Target: the type III secretion low calcium response chaperone LcrH/SycD, from Desulfovibrionaceae.

Target sequence: MNQITEQEKDIQAALLDMAKAAGFTEKEFHTIQAALEKGATLADVFNISKDTLESGYAYAYNLYKAGNYKDAESMFRGLCMYDGDDPRYWMGLAGCLQAREAWQQAIDTYGMAGVAGGLKDPAPFYYGGLCYLKLGDGENAAASFRAALGLGDASVPAHKAIHDRIRALLATLAQSKE

Starting minibinder sequence: SEIEGIPDEDLTPEEKKLKSLKAAVRMYMQLMFLKELGKEDPEKAKEVKKALLEFAIENGEDSEEVDELRKELE

Predicted starting complex, target first:
């Protein structure tokens, strides 16, 4: 309980600092945060339909598949802004960042994808772990891989495949430390 | 999305934590967008900020703080 409360205080302090930098007072920050906790999105604020978001996602995905990562990245950022609850948007953004070797940004964005998806899918933390390896940060890579092992469902083939790959990677990382 | 539609009193402690984390993710992206927009187009940033706040006031819980903010926007 107290440790969870301390983590929540740290998150709140960081968000408040960002809000002040964006020009919000503390009263305004708390008011906005309360609405967001009820599920409000900027798409709700600006009356942007789900069909419009789906069209944007399809377009961004096609840009990504074509290797146009710069334009795909811009589209995925917009999608994340309007609806931060869809893990596909965060995964697309993180994939674009990874493709241009923005490793730390990709890691942070994969973390957002994990949260947006309800911490049910091992994939975001698996890919985040791979990005940590690219940074040469084996300790954080292993931590990210272990987090992914704690997620998902072994009866889902895609999750099992990720878990199997992670176990092989963790074994390799352990041997390297010896 | 489904967890956001459930009142806090009907959520387990773990579900409440997830609801809060998902809201933090949304807040982070909106604040980053407003920060960058403020550099590029300060007047547009003010418009977006006001729209977000007005929406939150209309859809949030009533309180003395909300009533004060509502007056300030008028």

All structures and outcomes described here were computed, not measured.

## Variant 1: E4N

Binder loop residue E4 lay against target K38 and G39, near the like-charged D85. Mutating it to asparagine kept predicted affinity about the same. N4 only grazed G39 and D85, so lost packing may have offset any relief from repulsion. The starting design remained the baseline.

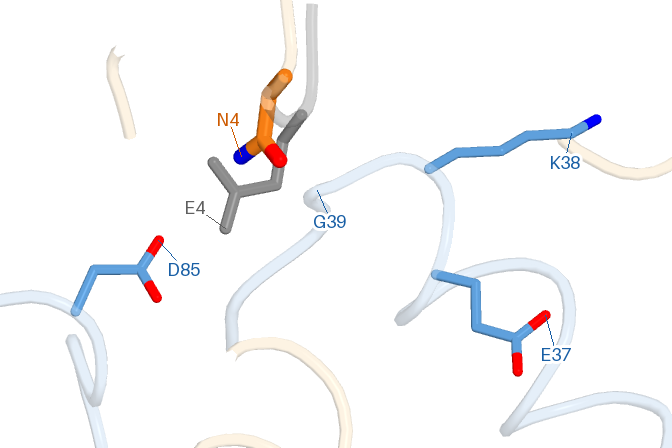
E4N, with the old side chain gray, the new one orange, and target E37, K38, G39 and D85 blue. Here and below, any dashes link polar atoms that lie close in one sampled model; the text counts only contacts that most of the models share.

## Variant 2: L53F

In binder helix 2, L53 touched target E28, T31 and I32. With L53F applied, predicted binding was reduced. The ring lost T31, and binder L69 lost E28, suggesting that phenylalanine fitted this helical surface less well.

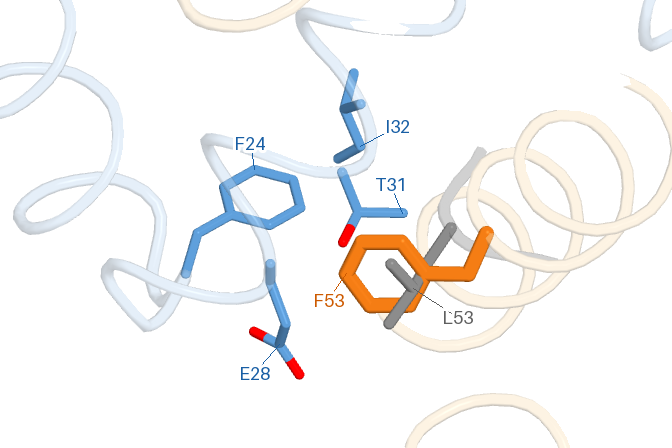
L53F beside target F24, E28, T31 and I32.

## Variant 3: M29G and L52F

Binder M29, in helix 1, contacted target C80, M81 and W90, while L52, in helix 2, touched target I32. The modeled complex suggested tighter binding, and the pair became the baseline.

F52 reached target F24, L42 and M81. G29 made little contact, but binder Y28 and M32 both gained target W90, and M32 traded target M18 for R77. Glycine may have let its neighbors settle closer, although neither mutation was tested alone.

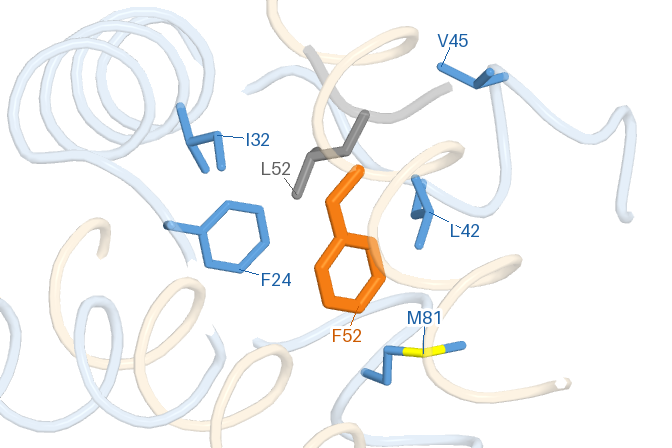
L52F among target F24, I32, L42, V45 and M81.

## Variant 4: I3L and F33R

Binder loop residue I3 had no persistent target contact, whereas F33, in helix 1, covered target R77, G78 and M81. For predicted binding, the pair was detrimental. L3 remained unengaged, and R33 kept only M81. Placing a positive charge near R77 may have hurt, but I3L could also have contributed.

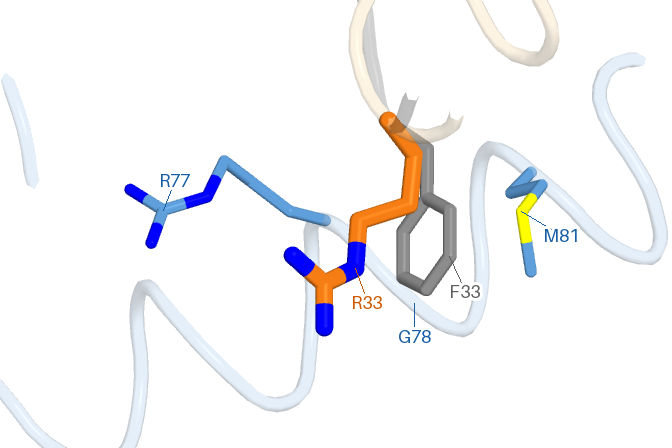
F33R beside target R77, G78 and M81.

## Variant 5: F52I

The binder's F52 sat against target F24, L42 and M81. Compared with the baseline, isoleucine was computed to bind better, and it was carried forward. I52 kept L42 and regained I32, while binder A23 and Q30 picked up target L36 and M81, respectively. A compact, branched side chain probably let both helices seat more comfortably.

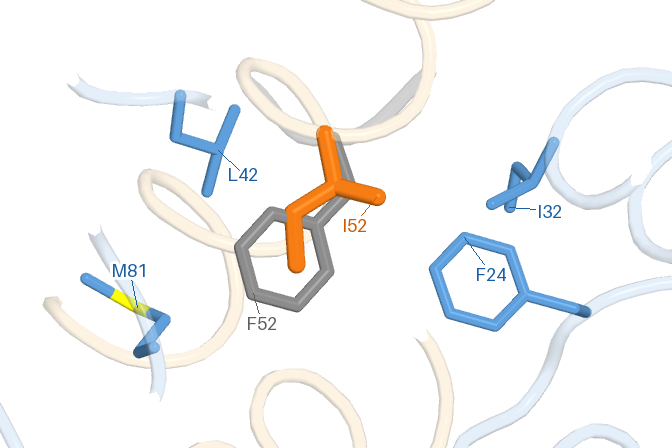
F52I among target F24, I32, L42 and M81.

## Variant 6: E4K

Binder E4 still rested on target K38 and G39. Reversing its charge was predicted to leave binding essentially unchanged. K4 formed a salt bridge with target D85 but lost K38, perhaps an even exchange. The baseline kept glutamate.

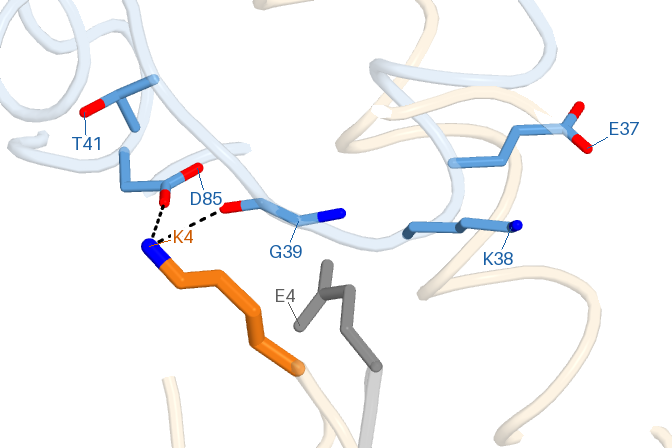
E4K near target K38, G39 and D85.

## Variant 7: A23S

In binder helix 1, A23 touched target L36 and E37. Serine did little to predicted affinity and was not retained. It held E37 but lost L36, suggesting that this small hydrophobic contact was dispensable.

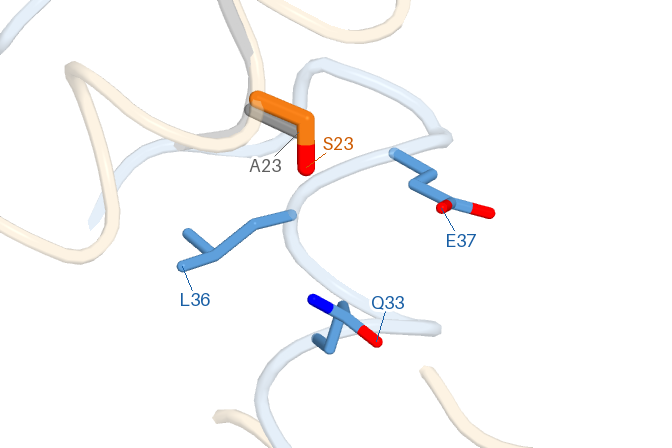
A23S beside target Q33, L36 and E37.

## Variant 8: K49Y

Binder K49, in helix 2, lay along target G23 and F24 and hydrogen-bonded to the G23 backbone. With tyrosine in place, modeled binding was maintained. Y49 preserved those contacts and added a hydrogen bond to target E28, which may only have replaced bonds to water. Lysine stayed.

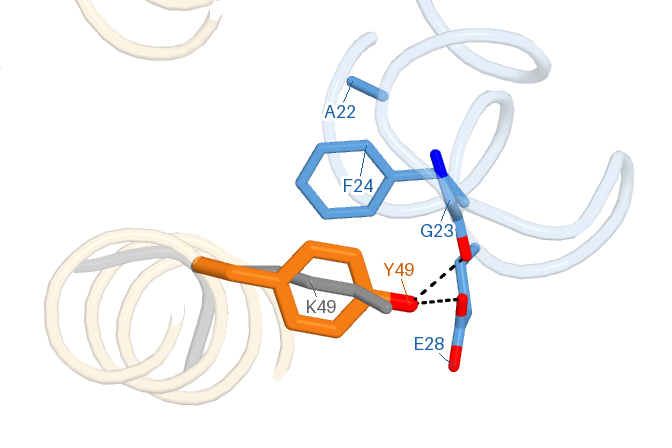
K49Y near target G23, F24 and E28.

## Variant 9: G60A

Binder loop residue G60 brushed target A35 and K38. The model suggested no real change in binding with alanine, which was left out. Although the backbone of binder N59 gained a hydrogen bond to K38, A60 only skimmed target T31 and K38, probably burying little surface.

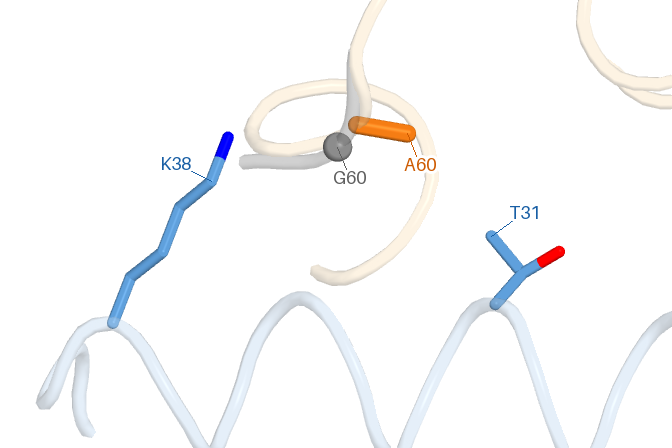
G60A near target T31 and K38.

## Variant 10: K49W

Binder K49 still held the target's G23–F24 loop through packing and a backbone hydrogen bond. As far as predicted binding went, tryptophan was harmful. W49 contacted target F24 and I32 but lost the hydrogen bond, and binder L34 lost F24. Since lysine and tyrosine both made that bond, its loss or the indole's bulk was a plausible cause.

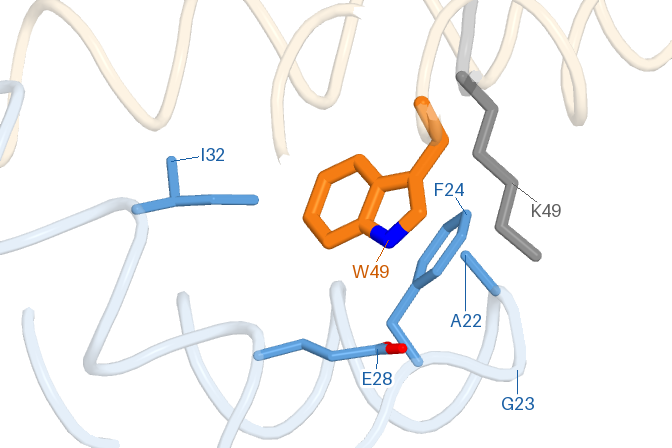
K49W near target G23, F24, E28 and I32.

## Variant 11: A51T and F55H

In binder helix 2, A51 touched target F46, and F55 spanned target A35, L36, A40, T41, L42 and V45. Against the baseline, the pair was computed to be roughly equivalent and was not kept. T51 retained F46, but H55 held only V45. New polar contacts, including a salt bridge from binder K17 to target E8, may have compensated.

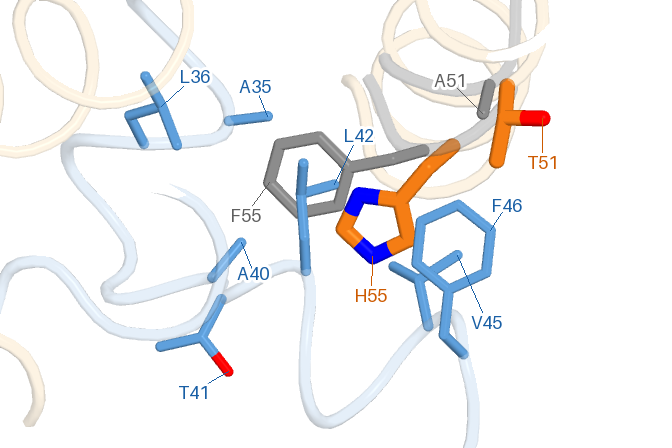
F55H and A51T beside target L36, A40, L42, V45 and F46.

## Variant 12: A24S

Binder A24, in helix 1, made only glancing contact with target I11 and L15. Serine was predicted to leave binding about where it was, so alanine stayed. The hydroxyl hydrogen-bonded to target Q12, perhaps just repaying the cost of shedding water.

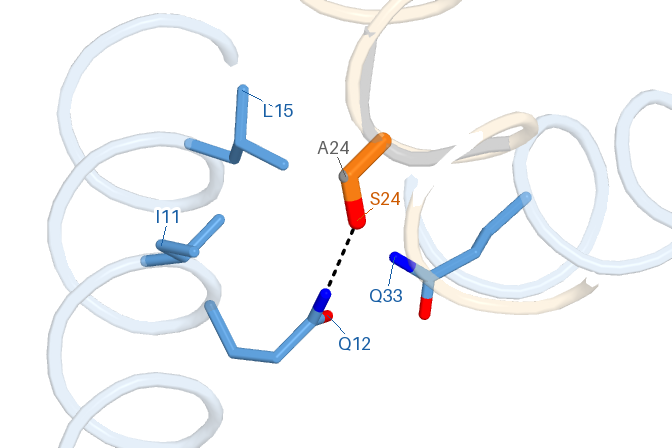
A24S near target I11, Q12, L15 and Q33.

## Variant 13: K22F

Binder K22, in helix 1, scarcely reached target V115, A116 and G118. Phenylalanine left expected affinity much the same and was not adopted. The ring settled on V115, but binder L18 lost target G118 and L119, possibly canceling the gain.

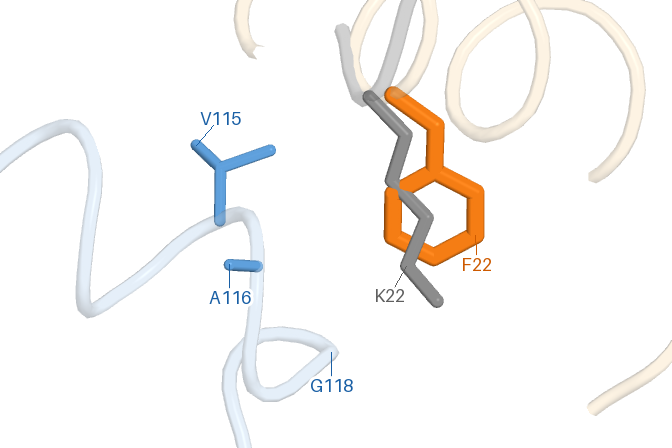
K22F beside target V115, A116 and G118.

## Variant 14: F55M

Binder F55 covered the largely hydrophobic target patch running from A35 to V45. With F55M applied, predicted binding was enhanced, giving a new baseline. M55 kept target L36, A40, T41, L42 and V45, while binder L53 regained target F24 and I32. Flexible methionine probably filled the patch while letting helix 2 fit more closely.

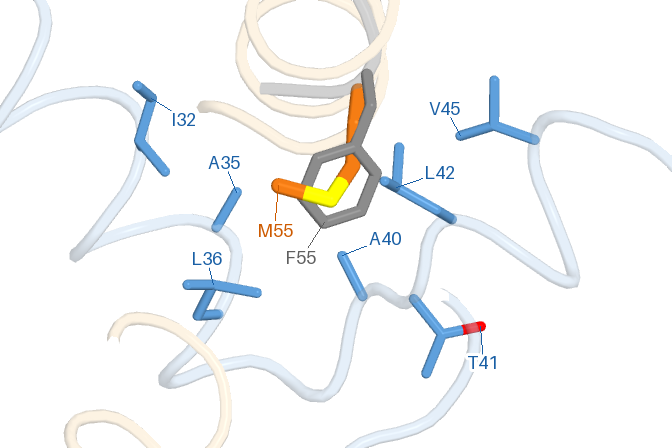
F55M among target L36, A40, T41, L42 and V45.

## Variant 15: M55F and N59H

Binder M55 occupied that patch, and N59, a turn along, touched target A35 and A40. The modeled complex pointed to looser binding for the pair. F55 contacted target A40, D44 and V45, H59 hardly reached target K38, and binder I52 and L53 both lost target F24. Undoing F55M likely contributed, though the histidine's share was unresolved.

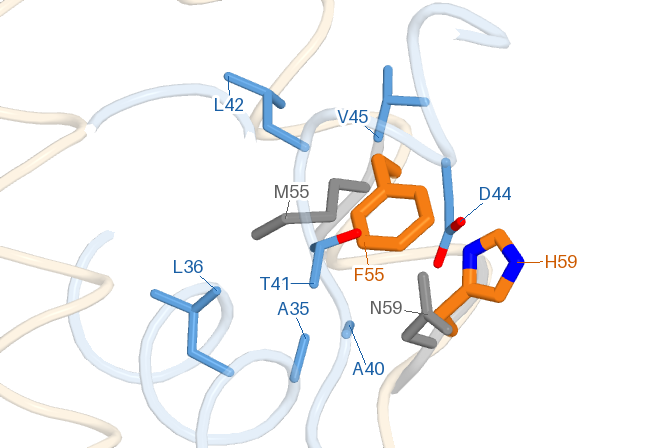
M55F and N59H near target A35, A40, D44 and V45.

## Variant 16: L69R

In binder helix 3, L69 leaned on target E28 and T31. For predicted binding, arginine was neutral, and leucine stayed. R69 formed a salt bridge with E28 and a hydrogen bond to the target G23 backbone, but binder E68 lost its bridge to target K27, perhaps evening the balance.

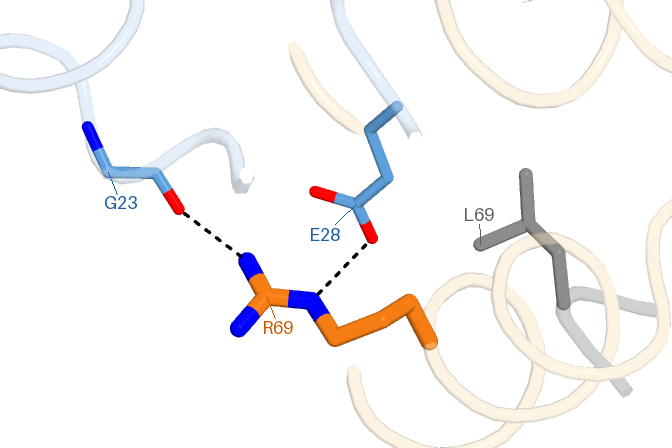
L69R near target G23 and E28, with the old binder superimposed on the new pose.

## Variant 17: F33E

Binder F33 still covered target R77, G78 and M81. Relative to the baseline, glutamate was computed to bind about equally and was not carried forward. E33 retained R77 and M81, and its salt bridge with R77 plausibly replaced the ring's contribution. That fitted the poorer result when arginine occupied this position alongside I3L.

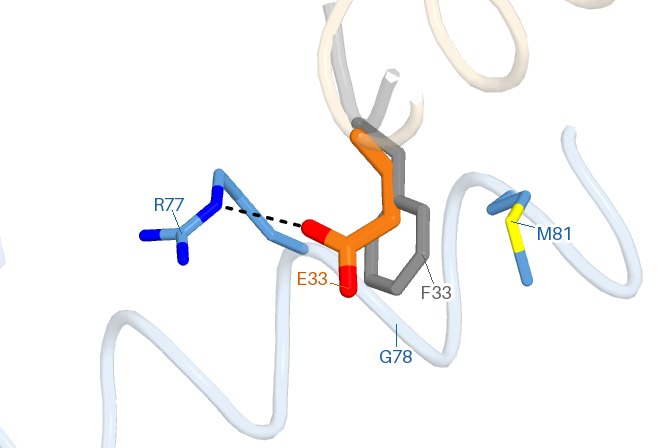
F33E beside target R77, G78 and M81.

## Variant 18: G29V and A51F

Binder G29 lightly touched target C80, M81 and W90, and binder A51 met target F46. Enlarging both was predicted to weaken binding. V29 engaged M81 and W90, but binder Y28 lost W90 and R26 lost packing against target G84 and D85. F51 made little contact. Valine may have pushed helix 1 outward, although either mutation could have been responsible.

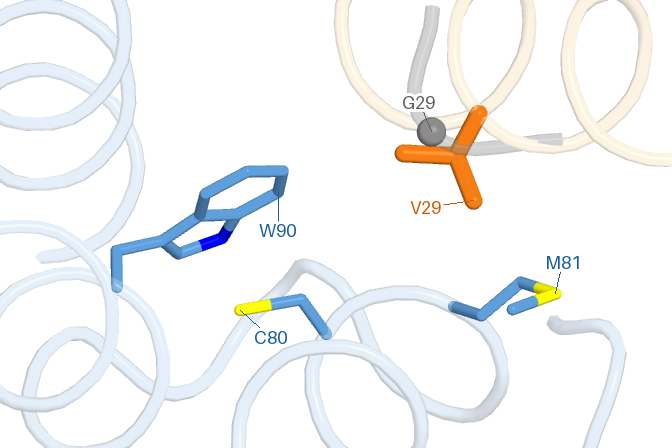
G29V beside target C80, M81 and W90.

## The final design

The best design was variant 14, carrying M29G, L52I and F55M, and its predicted binding was far better than the starting design's.

Final sequence: SEIEGIPDEDLTPEEKKLKSLKAAVRMYGQLMFLKELGKEDPEKAKEVKKAILEMAIENGEDSEEVDELRKELE

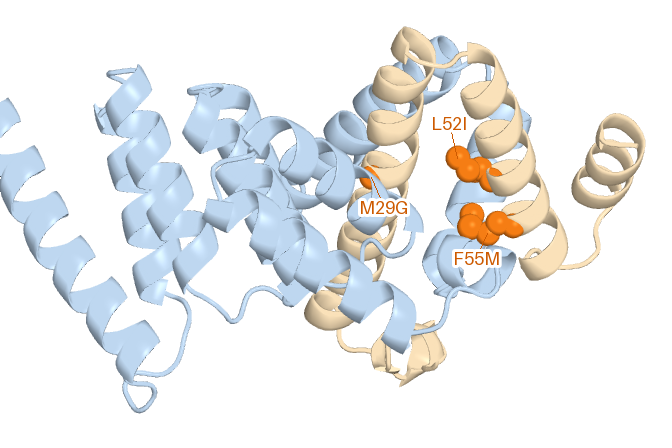
The final complex, with the target pale blue, the binder pale orange and the changed side chains as orange spheres.

The predictions favored a closely fitted hydrophobic interface built on two binder helices. In helix 1, M27 and L31 covered the target's L15–L36 region, V25, Y28 and M32 surrounded target W90, and R26 formed a salt bridge with target D85, though none of these was mutated. Glycine was favored at binder position 29, on evidence from paired mutations only, and position 33 accepted phenylalanine or glutamate opposite target R77.

In helix 2, the models preferred isoleucine at 52, leucine at 53 and methionine at 55, with lysine or tyrosine at 49 to hydrogen-bond to target G23. They argued against phenylalanine at 52, 53 or 55 and tryptophan at 49, and less certainly against arginine at 33, histidine at 59 or added bulk at 29 and 51. Extra hydrogen bonds and salt bridges around the rim brought no clear predicted gain.